# Side-chain replacements in a minibinder against an Hsp90 activator homologue

The starting design is a 74-residue minibinder with three helices, the third of which lies against the target and makes most of the contacts. The target is an Activator of Hsp90 ATPase homologue 1/2-like C-terminal domain-containing protein from Pseudomonadota, possibly a single domain of it. All structures and binding outcomes here are computed predictions, with no assay behind them.

Target sequence: MSEKRSAPFVIERTFSAPRALVYAALTEARHLSQWMAPAGMEITQCKVDARVGGTFHYAMKARGFAAAPTMWGKWTFRELEAPRRLVAVVQFSDADGGVTRHPLAPQWPLLTLSTTTLGEAPGGTLMQVEWRALDANAGEQATFDASHAAMTMGWRATMDVLDGYLQQHK

Starting binder sequence: RKLTKEEKYKAEAKKSALSNLETYNKKAAEILKKNPGKKKMVDEAKAEFFKIVGKENYDGAAYYIMNMLAILLQ

Binder helix 3 runs from the target helix bearing Met153, Arg156 and Ala157, past the target loop at Pro38 to Gly40, to target Pro69 and Leu104. On the flanks, binder helix 1 meets target Arg156 through Glu6 and Tyr9, and binder helix 2 rests on target Phe65. This design is the first incumbent, the best so far, and each step modifies the current incumbent.

## Step 1: glycine 60 to lysine

Replacing glycine 60 with lysine brings a large predicted loss. Binder Gly60 only grazes target Ala157, and with lysine the binder cannot be placed reliably. The helices probably approach too closely here for a long side chain. Glycine stays.

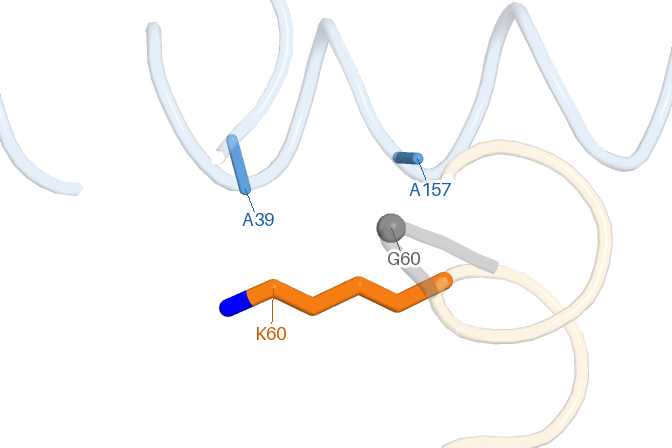
Glycine 60 to lysine, with the old residue in gray, the new side chain in orange and target Ala39 and Ala157 in blue. The close-ups each come from a single predicted structure, whose polar contacts are dashed; the text counts only contacts that most of the models share.

## Step 2: tyrosine 9 to leucine

Tyrosine 9 to leucine leaves predicted affinity about the same, and the incumbent stands. The tyrosine lies against target Thr152 and Arg156, whereas leucine finds no lasting contact. The salt bridges from binder Glu6 and Asp59 to target Arg156 also disappear, suggesting that this design depends little on them.

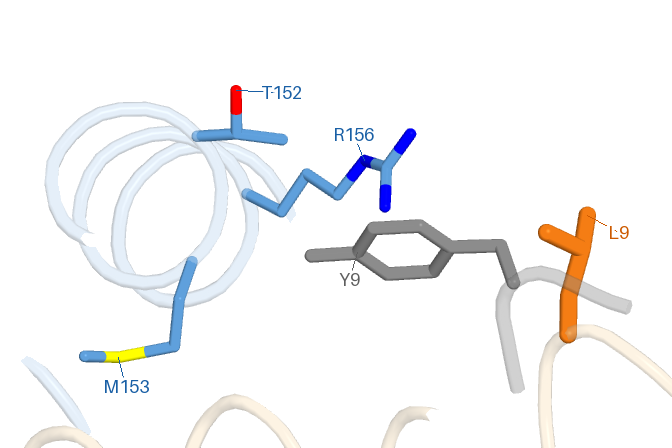
Tyrosine 9 to leucine, beside target Thr152, Met153 and Arg156.

## Step 3: alanine 45 to leucine

With alanine 45 changed to leucine, the modelled interface improves. Alanine scarcely reaches target Phe65, while leucine packs against the ring, plausibly burying more nonpolar surface. Binder Met68 moves from target Phe65 to target Met41, and some packing on the target helix is lost. Leu45 joins the incumbent.

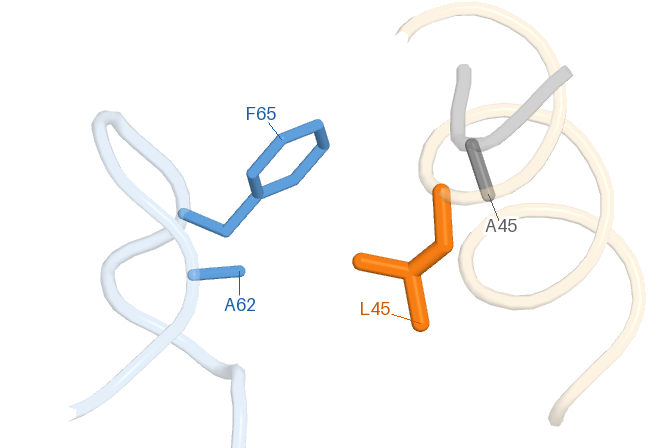
Alanine 45 to leucine, with target Ala62 and Phe65.

## Step 4: aspartate 59 to glutamine, tyrosine 63 to threonine

Aspartate 59 to glutamine with tyrosine 63 to threonine is predicted to weaken binding greatly. Glutamine keeps contact with target Met153 but gives up target Ala157 and the salt bridge to Arg156. Threonine only brushes target Pro38, Gly154 and Ala157, which tyrosine covers. Binder Glu6 loses its salt bridge too. Either replacement could be responsible, and neither is kept.

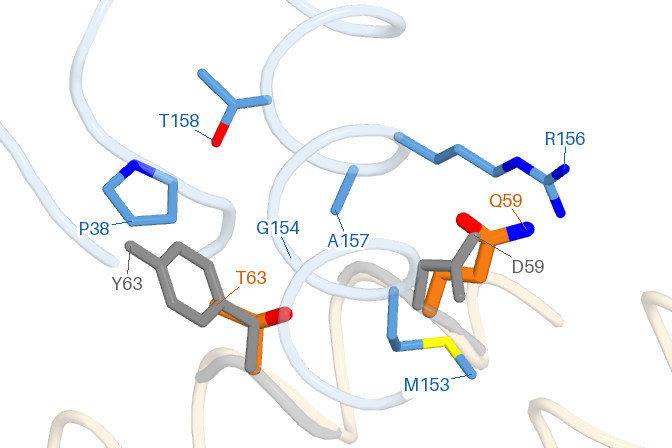
Aspartate 59 to glutamine and tyrosine 63 to threonine, among target Pro38, Met153, Gly154, Arg156 and Ala157.

## Step 5: tyrosine 63 to glutamine, tyrosine 64 to leucine

Changing tyrosine 63 to glutamine and tyrosine 64 to leucine makes a design far inferior by the score. In the incumbent, Tyr63 covers target Pro38, Gly154 and Ala157, and Tyr64 lies on target Gly40. The variant has no dependable placement and is dropped. Flat rings can suit exposed backbone, so removing both may cost too much packing.

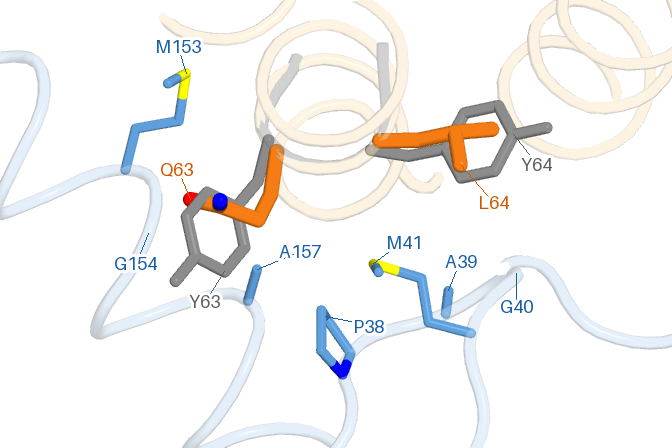
Tyrosine 63 to glutamine and tyrosine 64 to leucine, overlaid on the earlier pose near target Pro38, Gly40, Gly154 and Ala157.

## Step 6: tyrosine 63 to serine, isoleucine 71 to valine

Tyrosine 63 to serine with isoleucine 71 to valine yields a predicted gain, and both are carried forward. Serine sits lightly by target Ala39 and Gly154. Valine retains target Pro69 and exchanges target Met71 for target Met41 and Ala62.

Elsewhere, binder Asn67 gains a hydrogen bond to the backbone of target Ala39, binder Tyr64 packs on that same residue, and binder Ser16 reaches target Met153, although binder Ile52, Asp59 and Ala62 lose some packing. Smaller side chains may let helix 3 settle differently, but the credit cannot be divided between them.

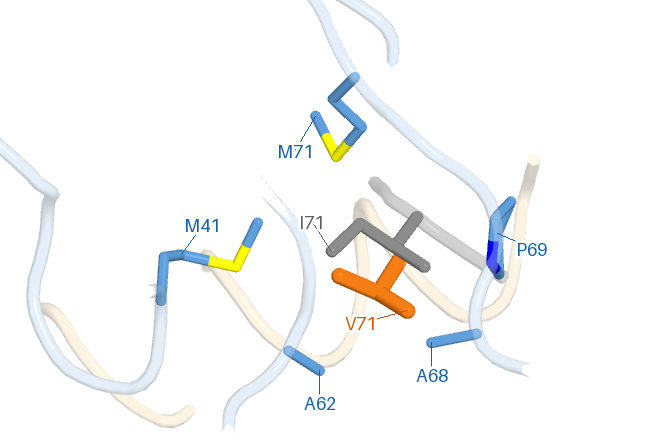
Isoleucine 71 to valine, with target Met41, Ala62, Ala68, Pro69 and Met71.

## Step 7: asparagine 67 to phenylalanine

When asparagine 67 becomes phenylalanine, predicted affinity decreases sharply. The asparagine hydrogen-bonds to the backbone of target Ala39, and the variant yields no trustworthy complex. A phenyl ring cannot supply that bond and is probably too bulky for the middle of the interface. Asn67 is retained.

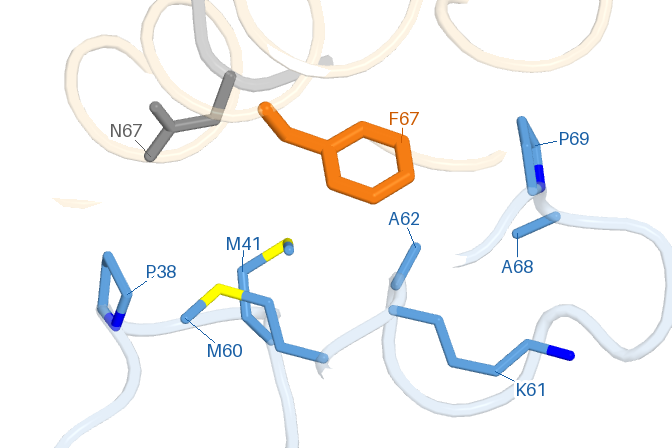
Asparagine 67 to phenylalanine, amid target Pro38, Met41, Met60, Ala62 and Pro69.

## Step 8: tyrosine 9 to leucine, leucine 73 to glycine

On changing tyrosine 9 to leucine and leucine 73 to glycine, the modelled interface deteriorates, so the incumbent holds. Leu9 loses target Thr152 and only skims Arg156. Gly73 gives up a light touch on target Pro103 and Leu104, while binder Met66 parts from target Leu104 and binder Gln74 from target Met71. Since Leu9 alone is neutral in step 2, glycine loosening the helix end is the likelier cause, though it is not isolated.

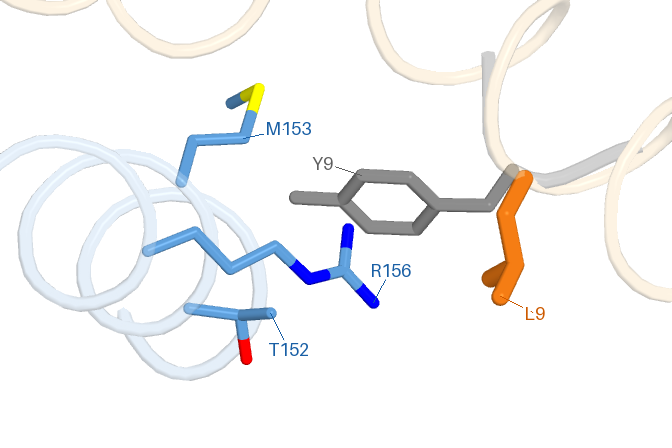
Tyrosine 9 to leucine, facing target Thr152, Met153 and Arg156.

## Step 9: leucine 69 to glutamate

Leucine 69 to glutamate is predicted to weaken binding severely and is discarded. Binder Leu69 rests against target Leu104, and with glutamate the binder's position becomes uncertain. A carboxylate probably pays heavily for shedding water beside a nonpolar partner.

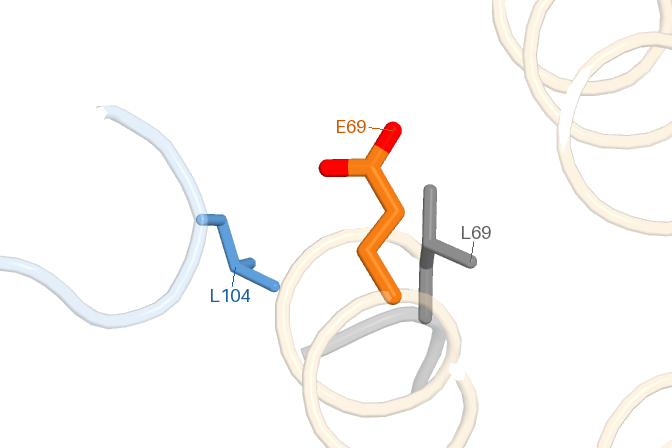
Leucine 69 to glutamate, next to target Leu104.

## Step 10: tyrosine 9 to leucine, leucine 45 to isoleucine

Tyrosine 9 to leucine with leucine 45 to isoleucine is about level by the score, leaving the incumbent in place. Leu9 again lacks a steady partner, while isoleucine packs on target Phe65 as leucine does. New packing by binder Asp59, Ala62 and Leu73 may offset the missing ring.

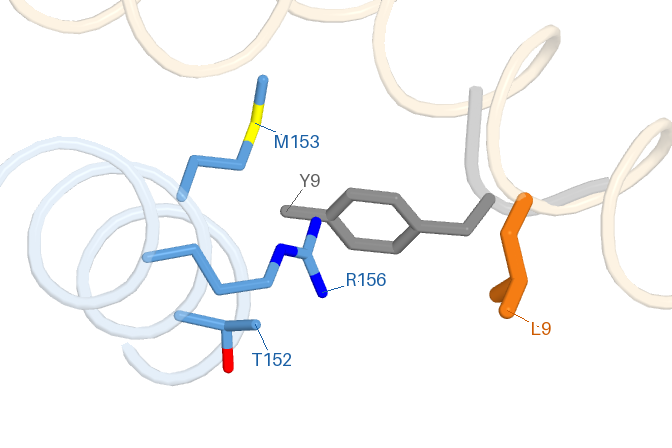
Tyrosine 9 to leucine, shown with target Thr152, Met153 and Arg156.

## Step 11: alanine 13 to glutamate, leucine 69 to phenylalanine

Alanine 13 to glutamate with leucine 69 to phenylalanine produces a steep predicted loss. In the incumbent, Ala13 just reaches target Met153 and Leu69 meets target Leu104. The variant has no reliable pose and is set aside. A charge near the methionine or an oversized ring against the leucine could each explain this.

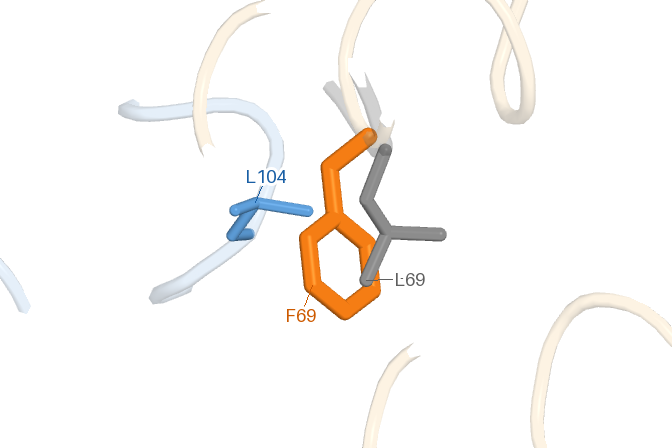
Leucine 69 to phenylalanine, overlaid on the earlier pose beside target Leu104.

## Step 12: glycine 60 to isoleucine

Glycine 60 to isoleucine is far inferior by the score, and glycine remains. Its faint contact with target Ala39 and Ala157 gives way to an unresolved binding position. A nonpolar side chain fares as poorly as lysine, which points to lack of room rather than charge.

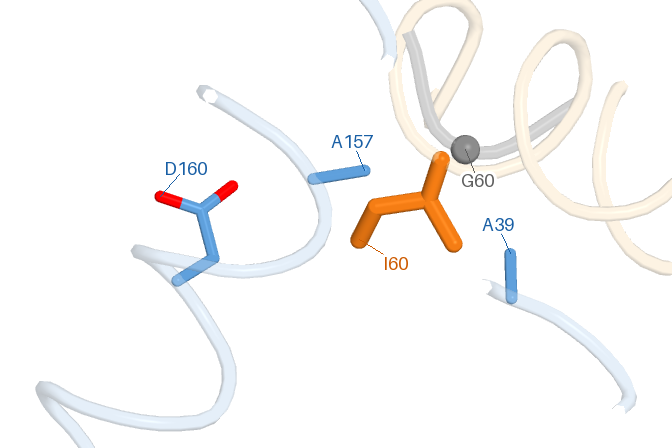
Glycine 60 to isoleucine, overlaid on the earlier pose with target Ala39, Ala157 and Asp160.

## Step 13: glutamate 12 to arginine, alanine 62 to leucine

With glutamate 12 changed to arginine and alanine 62 to leucine, predicted affinity decreases greatly. Both original residues lie at the edge of target Met153, and the variant cannot be docked with confidence. Leucine may crowd the methionine, or the charge reversal may be unfavorable. Neither replacement is kept.

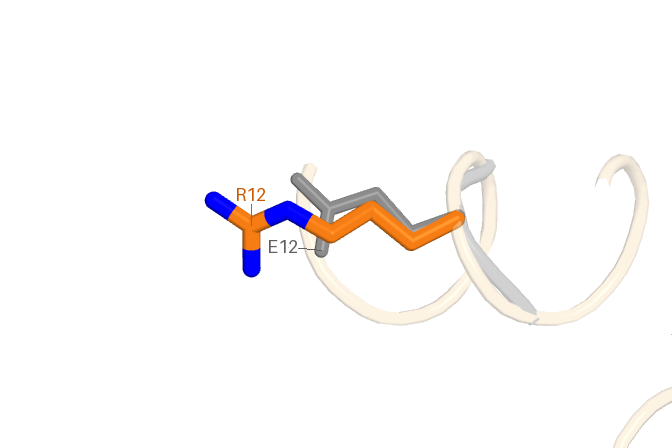
Glutamate 12 to arginine, overlaid on the earlier pose, with no target residue near enough to draw.

## Step 14: asparagine 25 to aspartate, leucine 45 to alanine

Asparagine 25 to aspartate with leucine 45 to alanine is predicted to strengthen binding, and this variant becomes the incumbent. Position 25 has no stable target contact in either form, and the restored alanine largely lets go of target Phe65. Binder Tyr9 gains a hydrogen bond to target Arg156, binder Asp59 packs on that arginine, and binder Ala62 returns to target Met153, while binder Met68 leaves target Met41.

The replaced residues' own contacts do not explain the result, especially as leucine is favored in step 3. An indirect change in seating is possible.

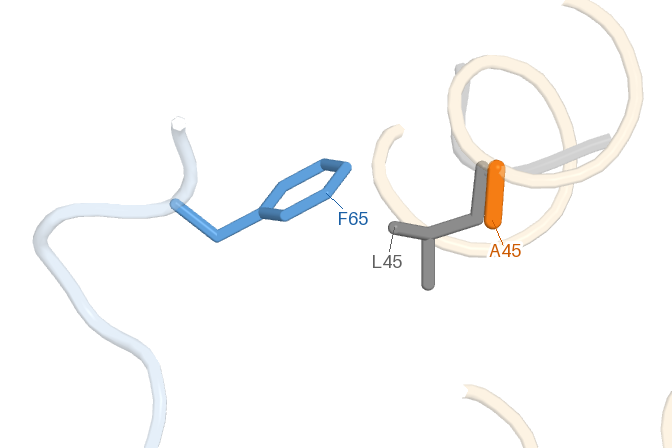
Leucine 45 to alanine, beside target Phe65.

## Step 15: alanine 13 to isoleucine, aspartate 59 to methionine

After alanine 13 becomes isoleucine and aspartate 59 becomes methionine, the modelled interface deteriorates badly, and the incumbent stays. Ile13, like alanine, hardly touches target Met153. Met59 packs on target Met153, Arg156 and Ala157 but cannot form the salt bridge, and binder Tyr9 and Ala62 lose packing. Nonpolar contact seems a poor substitute for the charge pair, though Ile13 may contribute.

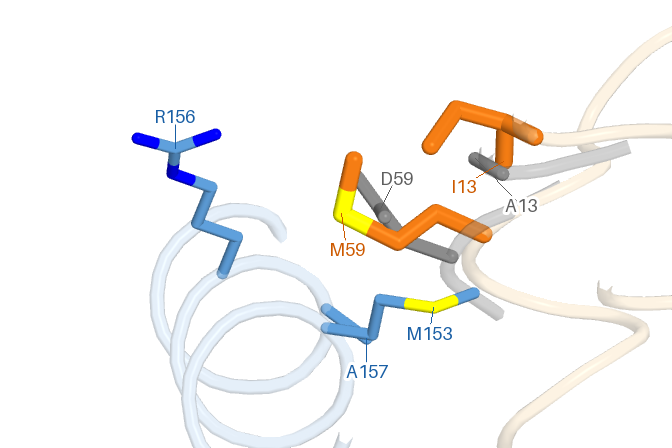
Aspartate 59 to methionine and alanine 13 to isoleucine, with target Met153, Arg156 and Ala157.

## Step 16: aspartate 59 to glycine, serine 63 to tyrosine

Aspartate 59 to glycine with serine 63 to tyrosine gives a large predicted loss and is not adopted. Glycine forfeits the salt bridge to target Arg156. Tyrosine trades serine's hydrogen bond to the backbone of target Gly154 for packing on target Pro38 and Met60. The binder shifts, its Tyr9 leaving target Arg156 for His148 and Ala149. Losing these polar anchors together may be what lets it slide.

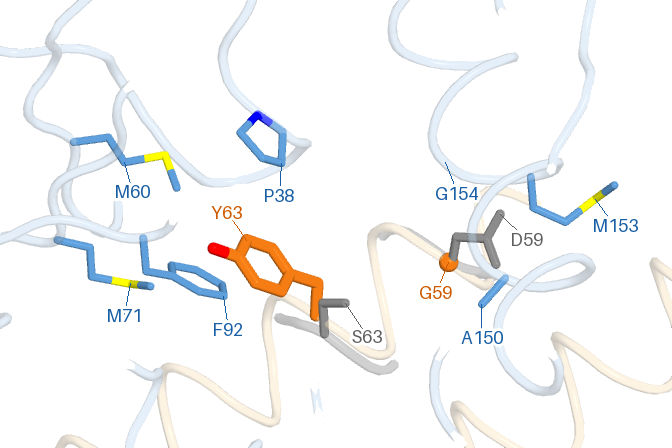
Aspartate 59 to glycine and serine 63 to tyrosine, with the old binder overlaid on the new pose near target Pro38, Met60, Ala150, Met153 and Gly154.

## The final design and what the target wants

The best design of the series comes from step 14: RKLTKEEKYKAEAKKSALSNLETYDKKAAEILKKNPGKKKMVDEAKAEFFKIVGKENYDGAASYIMNMLAVLLQ

It differs from the start by Asp25, Ser63 and Val71, position 45 having returned to alanine. It is far superior to the start by the score, and its interface is predicted with confidence.

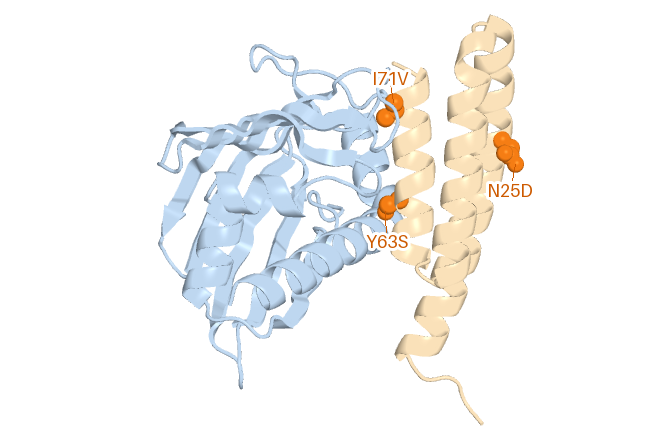
The final complex, with the target in pale blue, the binder in pale orange and side chains that differ from the start as orange spheres.

The predictions favor a close-fitting helix 3 with polar anchors: binder Asp59 pairs with target Arg156, while binder Ser63 and Asn67 hydrogen-bond to the target backbone at Gly154 and Ala39. Every variant lacking Asp59 fares much worse, although each carries a second replacement. Binder position 60 favors glycine over both larger residues tried.

Around these anchors, the models favor nonpolar packing. Binder Tyr64 covers target Ala39 and Gly40, binder Val71 fits against target Met41, Ala62 and Pro69, and binder Met66, Leu69, Ala70 and Leu73 gather around target Leu104. The small binder residues Ser16 and Ala62 meet target Met153. Ser63 and Val71 are supported only as a pair. The flanks are more tolerant: binder position 9 accepts leucine, and position 45 shows no consistent size preference.

The predictions argue most directly against bulk at binder position 60, phenylalanine at 67 and a negative charge at 69. Paired replacements add caution about removing the acid at 59, enlarging position 62 or placing glycine at 73.